Engineer: The target is a lipocalin-like domain-containing protein from Bacteroidota: MKLLKLIILSAVTLASCSGQPEAKKTSEQSINGTWKLVSAKVITKGDTLNTFPVENQEMIKEFNDTHFSFFKHDVNKGKGKGAIFDAGSGTYTLNGDKYEEHLQYCSFRDWENLKFSFTLKISNDTLVQRGIEKIDSLNVNHEIVETYVKLH

The starting design is a 93-residue minibinder: PVEFEARISPPDAETDPGARILRGTVAELDAFIDRVVDATAAAGGARLNLYIRRPGEPTFRPGAVLVVDMRDITRDQLKRALRLALTAMLRPG

Co-folded model of the target and the binder:
């Protein structure tokens, strides 16, 4: 019997780390551009929760040479009980598949100036970001897996 | 501190003006989870609407929904599911 039958979650799916991206060119594909979130999950001790898709929500992540940004919103213009708008931005580095970001700007202000390290893998127009978020002061300790497809 | 709210209603209810409301903080997360599990188990199941309020925010915002039938899940499984859902709600975006 499945542990979780139905979860609708507007919770967050983004992690961050920082550094100087100008030293990074080891990926066979550039990560620059706009990517749309298609799935996300949070994993703790073998238990998995799918956190995206969520009905009436969309999220994009954008990269230039130095910075990442993300934007998540409801598609109902903030009307009704499902209203959300979350955003964040900062610097990143990518060395091989080692992705590090510094989350400098965030709608969740207690996440500002946190740094995160993930594995980031690109195959064709699919980007997978995976790794541990551990923030003792916020009682956060879990693995995330986020899958994006490139927008053209 | 970050606060959670659980609204506990019958499994087939989307809204319930008589819903039982439990609140707790992230600092007392395990105690909050135990109270929600106890209430859910006493009812044999529930629809759990989970909300979060961050410091400085005026209102609770929606975070997750769990529909639970205690014939399908153990108390320990429900505790793990609640912990995973509530901690996922702490993430931005």
């Amino acid at each position: 019997m499945k542990l979780l039958k139905l979860i609708i979650l507007s919770a967050v799916t983004l992690a961050s780390c920082s550094g100087q991206p100008e030293a990074k060119k080891t990926s066979e594909q550039s990560i620059n551009g706009t990517w749309k979130l298609v799935s996300a999950k949070v994993i703790t001790k073998g238990d998995t929760l799918n956190t995206f898709p969520v009905e009436n929500q969309e999220m994009i992540k954008e990269f230039n040479d130095t910075h990442f940004s993300f934007f998540k919103h409801d598609v109902n213009k903030g009307k009704g009980k499902g209203a959300i708008f979350d955003a964040g931005s900062g610097t990143y580095t990518l060395n091989g598949d080692k992705y590090e970001e510094h989350l400098q700007y965030c709608s969740f202000r207690d996440w500002e100036n946190l740094k995160f390290s993930f594995t980031l893998k690109i195959s064709n127009d699919t980007l997978v970001q995976r790794g541990i978020e551990k923030i003792d002061s916020l009682n956060v300790n879990h693995e995330i897996v986020e899958t994006y497809v490139k927008l053209h | 501190p970050v606060e959670f709210e659980a609204r506990i209603s019958p499994p087939d209810a989307e809204t319930d003006p008589g819903a039982r409301i439990l609140r707790g903080t992230v600092a007392e997360l395990d105690a909050f989870i135990d109270r929600v599990v106890d209430a859910t188990a006493a009812a044999g199941g529930a629809r759990l609407n989970l909300y979060i309020r961050r410091p400085g925010e005026p209102t609770f915002r929606p975070g997750a929904v769990l529909v639970v039938d205690m014939r399908d899940i153990t108390r320990d499984q429900l505790k793990r599911a609640l912990r995973l859902a509530l901690t996922a709600m702490l993430r931005p975006g």

What does the site look like?

Analyst: Every structure here is a computed model, and every outcome is a prediction drawn from such models, not a measurement. The binder's C-terminal tail lies against the target's aromatic F70, F108 and W111, with binder R91 pairing with target E133 and E146. Binder R54, R61 and R80 form salt bridges with target D110, D86 and D47, respectively.

Engineer: Binder loop residue D72 grazes target M1. Should I prioritize the substitution D72S?

Analyst: There is no particular reason to; predicted binding is about the same. Serine only brushes target K2, suggesting a peripheral position. The starting design remains the template, our best so far.

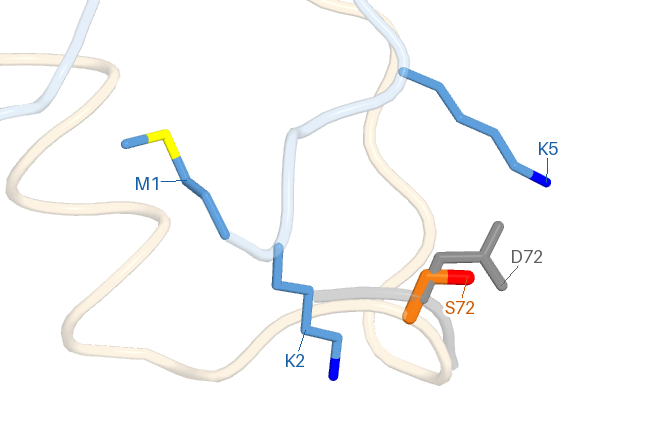
D72S near target M1, K2 and K5, with the old side chain gray, the new one orange and target residues blue. The close-ups each come from a single predicted structure, whose polar contacts are dashed; a bond that most other predictions lack is treated as absent in the text.

Engineer: In the tail, P92 rests against target V12, F70, C106, F108 and W111, and G93's backbone hydrogen-bonds to target K72. Does P92R with G93R sacrifice binding strength?

Analyst: Yes, predicted strength drops sharply. The candidate has no reliable bound position, so neither substitution can be singled out.

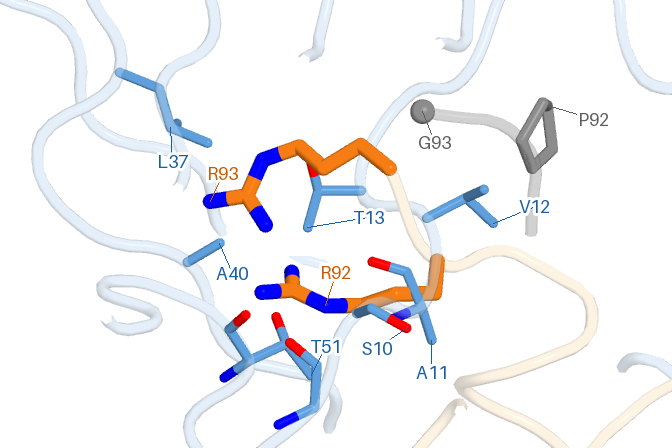
P92R and G93R laid onto the template's pose, with target residues including V12, L37 and T51.

Engineer: A85, in helix 2, lightly touches target L9 and L49. True or false: A85V would outperform the template.

Analyst: True, it is predicted to bind better and becomes the template. Valine packs against target L49, probably filling space that alanine leaves open. Elsewhere, binder V26 gains packing against target L138 and a backbone hydrogen bond to target N139, which binder L29 also meets.

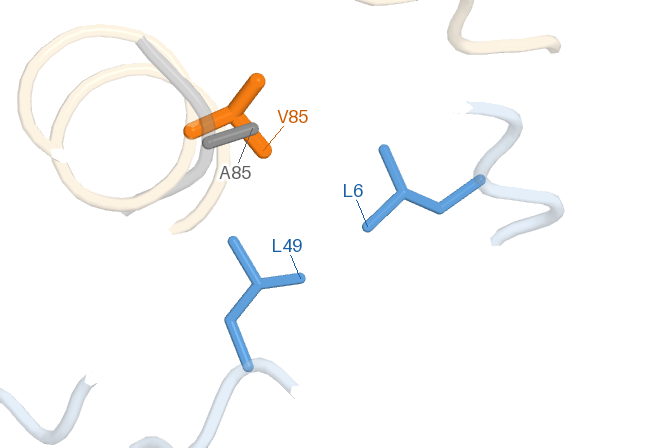
A85V beside target L6 and L49.

Engineer: Is G93R alone, replacing the glycine whose backbone bonds to target K72, likely to strengthen binding?

Analyst: Yes, the prediction improves, and R93 joins the template. Arginine lies against target M59 and F70 and forms a salt bridge with E101, apparently outweighing the lost K72 bond and the nearby positive charge of target K61. This points to P92R as the problem in the earlier pair.

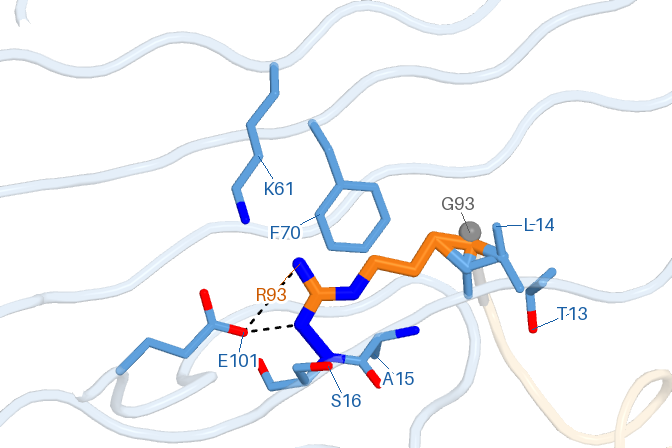
G93R with target residues including K61, F70 and E101.

Engineer: V67, in strand 4, has no stable target contact. Should I prioritize V67L?

Analyst: Not especially; expected binding hardly changes, so the template stays. Leucine just skims target K5, probably too lightly to matter.

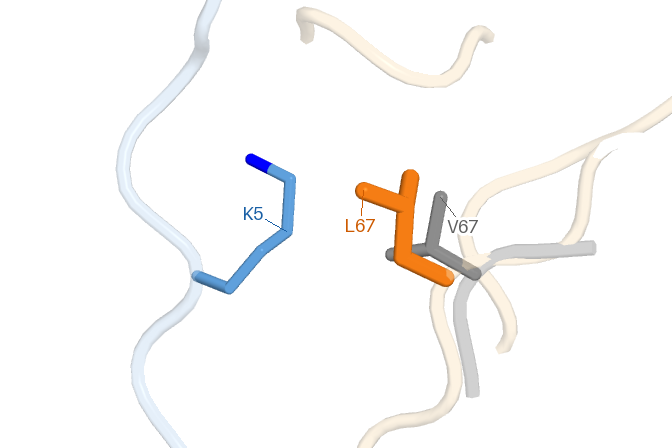
V67L near target K5.

Engineer: P62, in strand 4, brushes target K81, while L84, in helix 2, sits against target V42, D47, T48 and L49. Does P62A with L84Y sacrifice strength?

Analyst: Yes, the predicted loss is large, and no dependable pose emerges. Tyrosine may be too bulky for leucine's place, but losing the proline could also contribute.

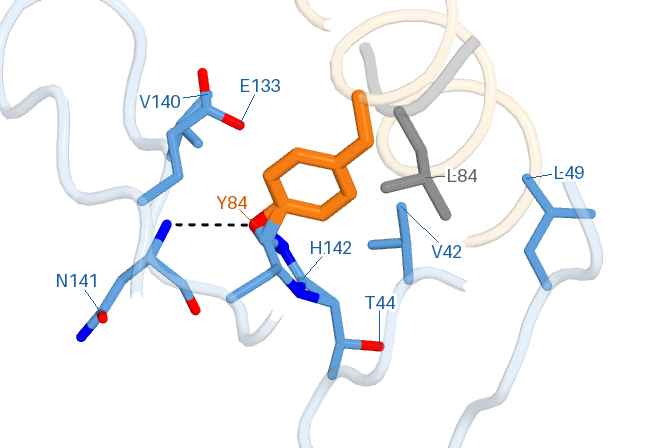
L84Y with target residues including V42, T44 and L49.

Engineer: Loop residue R54 leans on target F108, and P92 on target F70, C106, F108 and W111. True or false: R54P with P92R would beat the template.

Analyst: False, it is predicted to fall far behind. Its placement is uncertain, as with the other P92R candidate, which casts suspicion on that substitution without clearing R54P.

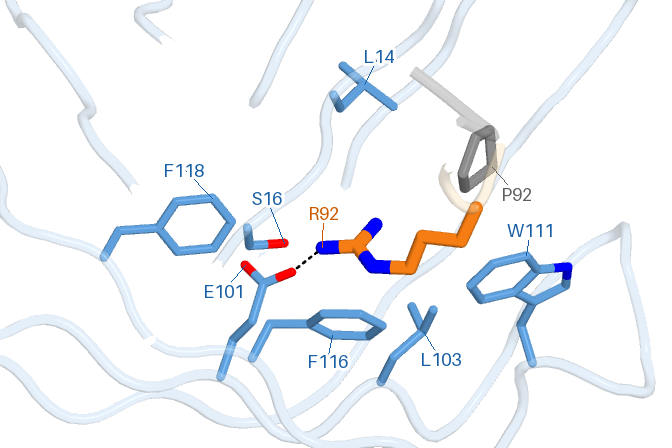
P92R with target residues including E101, L103 and W111.

Engineer: Y51, in strand 3, makes no lasting target contact. Is Y51R likely to strengthen binding?

Analyst: No, it is modelled as roughly neutral and is not kept. Arginine does not engage the target either.

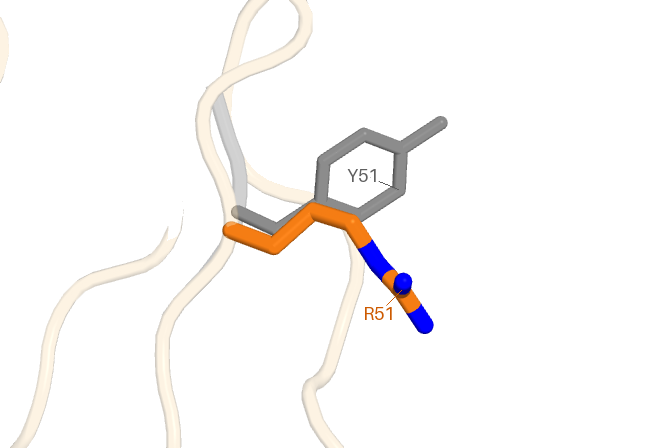
Y51R, with no target residue close enough to draw.

Engineer: Should I prioritize P92Y, replacing the proline nestled among target F70, C106, F108 and W111?

Analyst: No, deprioritize it; predicted binding falls steeply. Tyrosine keeps target F70, C106 and F108 but trades W111 for L103. Although binder R93 gains a salt bridge with target E146, binder R91 loses target W111, and binder V26 loses its hydrogen bond to target N139. The larger ring seems to unsettle the wider interface.

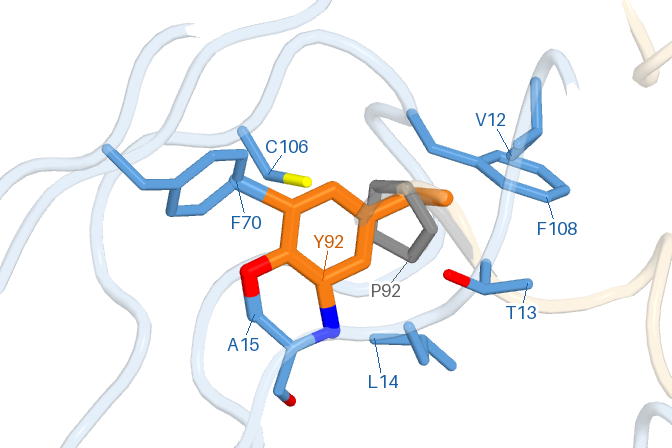
P92Y with target residues including F70, C106 and F108.

Engineer: Loop residue A19 has no consistent target contact. Does A19G sacrifice strength?

Analyst: No, computed strength is preserved. Glycine likewise finds no partner. A salt bridge appears between binder R54 and target D110 without evident benefit, and the template stands.

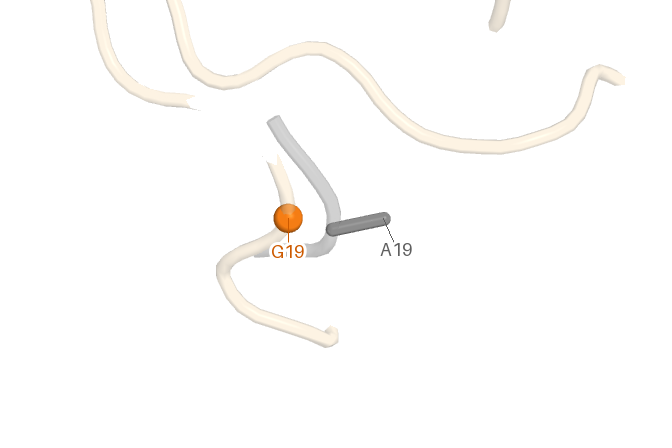
A19G, with no target residue within drawing range.

Engineer: V65, in strand 4, also lacks a steady partner on the target. True or false: V65E would outperform the template.

Analyst: False, the prediction is roughly a tie, so valine stays. Glutamate forms no stable contact, which probably explains why its charge matters little.

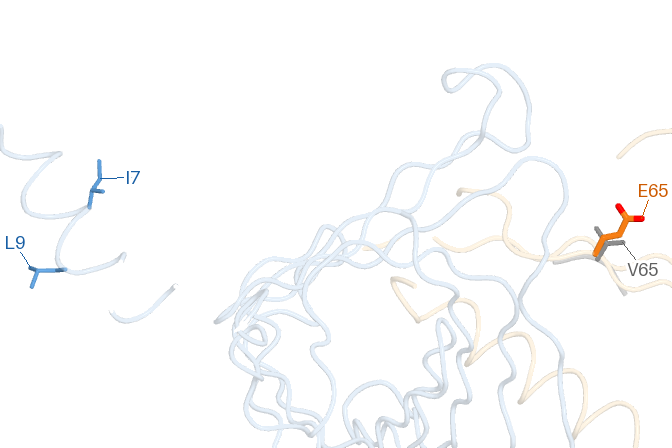
V65E with target I7 and L9.

Engineer: Is P92F, at the proline contacting target F70, C106, F108 and W111, likely to strengthen binding?

Analyst: No, it is expected to weaken binding greatly. Phenylalanine retains those partners and adds target D86 and L103, so the contacts do not explain the loss. Proline's compact shape or backbone restraint may be what matters.

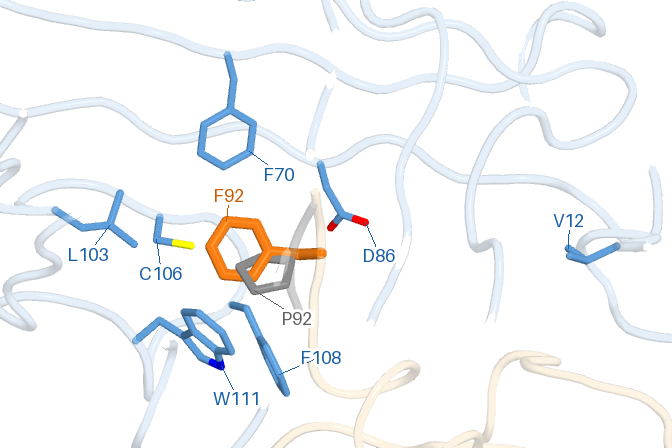
P92F among target residues including F70, D86, L103 and W111.

Engineer: R93 lies against target M59 and F70, near K61, and pairs with E101. Should I prioritize R93F?

Analyst: No, predicted binding falls. Phenylalanine keeps target M59 and F70, adds L103 and W111, and restores the backbone bond to K72. That apparently does not repay the lost E101 salt bridge.

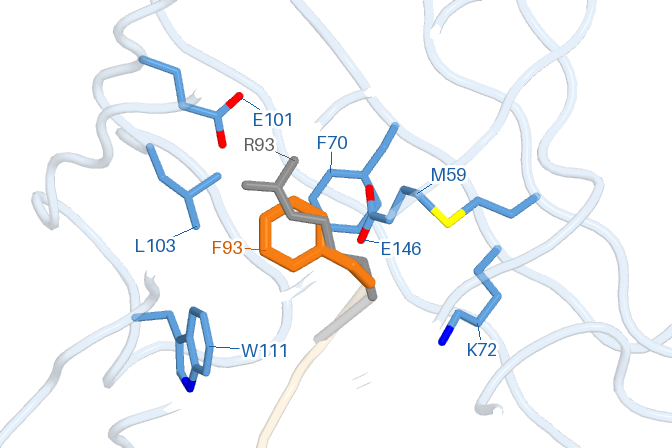
R93F with target residues including M59, F70, K72 and E101.

Engineer: Loop residue A27 grazes target N139. Does A27N, combined with R93F at the partner of target E101, sacrifice strength?

Analyst: Yes, modelled binding is weaker. The pose shifts, binder N27 only brushes target S137, and F93 makes the same contacts as before. The missing salt bridge is again a plausible cause.

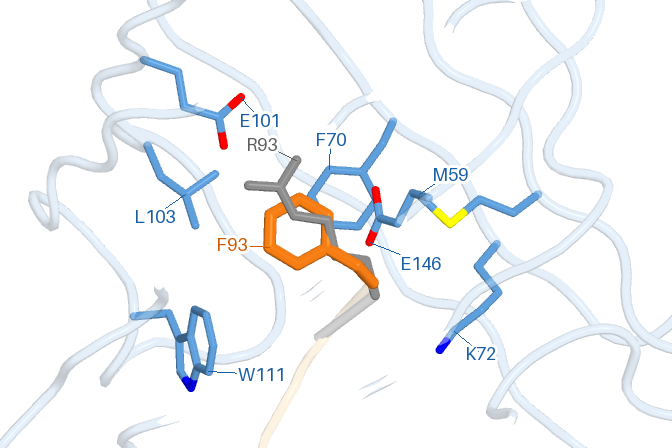
R93F in this candidate, with target residues including F70, E101 and W111.

Engineer: R54 rests on target F108, while A88, in helix 2, skims target V42, L49, T51 and H142. True or false: R54N with A88D would outperform the template.

Analyst: False, they are predicted to be about level, and the template is unchanged. Asparagine still meets target F108, aspartate packs against target T51, and binder R61 gains contact with F108. The substitutions may each be tolerated, or may offset one another.

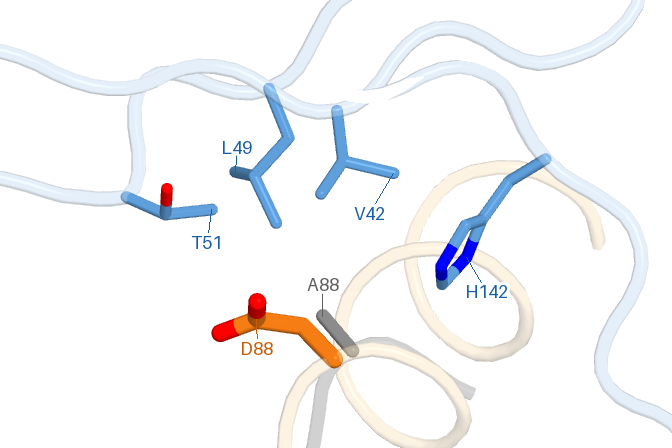
A88D with target V42, L49, T51 and H142.

Engineer: Neither loop residue P17 nor I52, in strand 3, holds a target contact. Is P17D with I52Q likely to strengthen binding?

Analyst: Yes, predicted binding improves, and both enter the template. Binder D17 has no stable contact and Q52 only grazes target F108, but binder R54 gains a salt bridge with target D110, and binder R61 settles against F108. The benefit may be indirect, and cannot be assigned to either substitution.

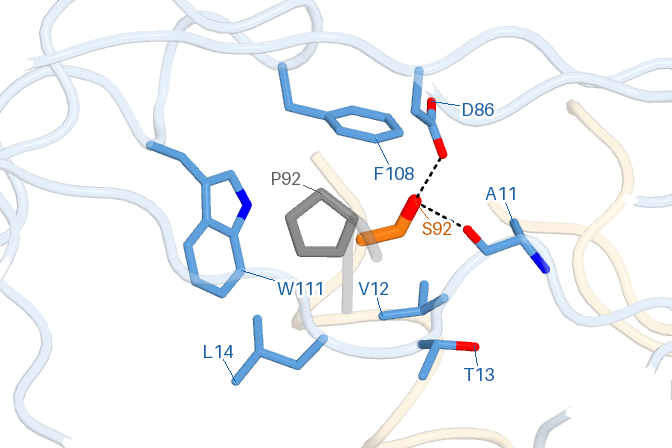
P92S with target residues including D86, F108 and W111.

Engineer: How does P92S compare with the template before P17D and I52Q, where the proline meets target F70, C106, F108 and W111?

Analyst: Its predicted binding is far weaker, with no trustworthy pose. Since small, polar serine also fares badly, excess bulk alone seems not to explain this position.

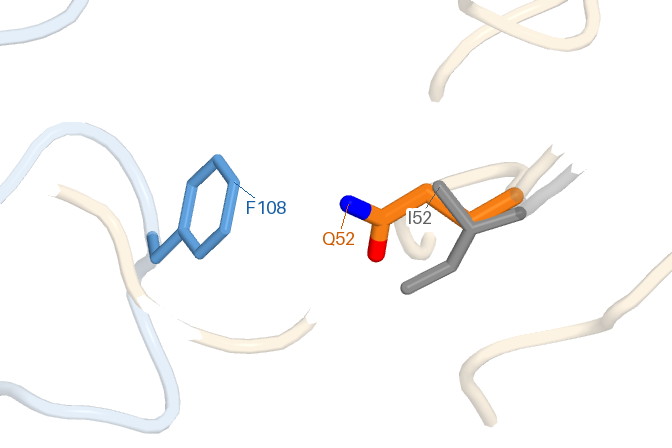
I52Q beside target F108.

Engineer: Which design is best overall?

Analyst: The one carrying A85V, G93R, P17D and I52Q, which has a confidently modelled interface and is predicted to bind far better than the start: PVEFEARISPPDAETDDGARILRGTVAELDAFIDRVVDATAAAGGARLNLYQRRPGEPTFRPGAVLVVDMRDITRDQLKRALRLVLTAMLRPR

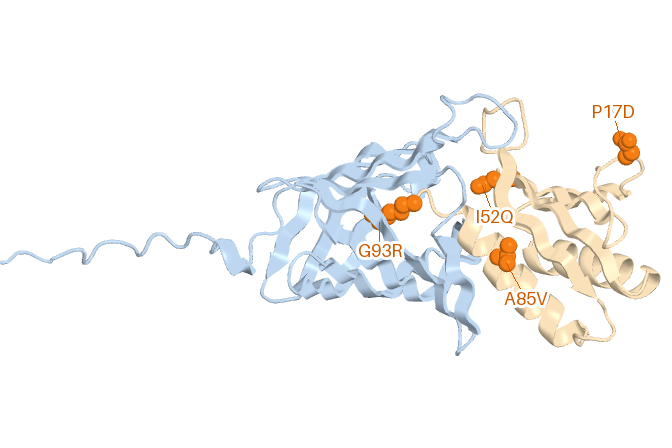
The final complex, with the target pale blue, the binder pale orange and side chains differing from the start as orange spheres.

Engineer: What does this target want from a binder?

Analyst: The predictions favor a tail with proline at 92 against target F70, C106, F108 and W111, flanked by arginines: R91 for target E133 and E146, and R93 for target E101. They favor aliphatic L84 and V85 against target L49, supported by binder V26, L29 and L90 along target L138 to V140, and by binder R54, R61 and R80 facing target aspartates. They argue against replacing P92, trading R93's charge for an aromatic ring, or combining P62A with L84Y.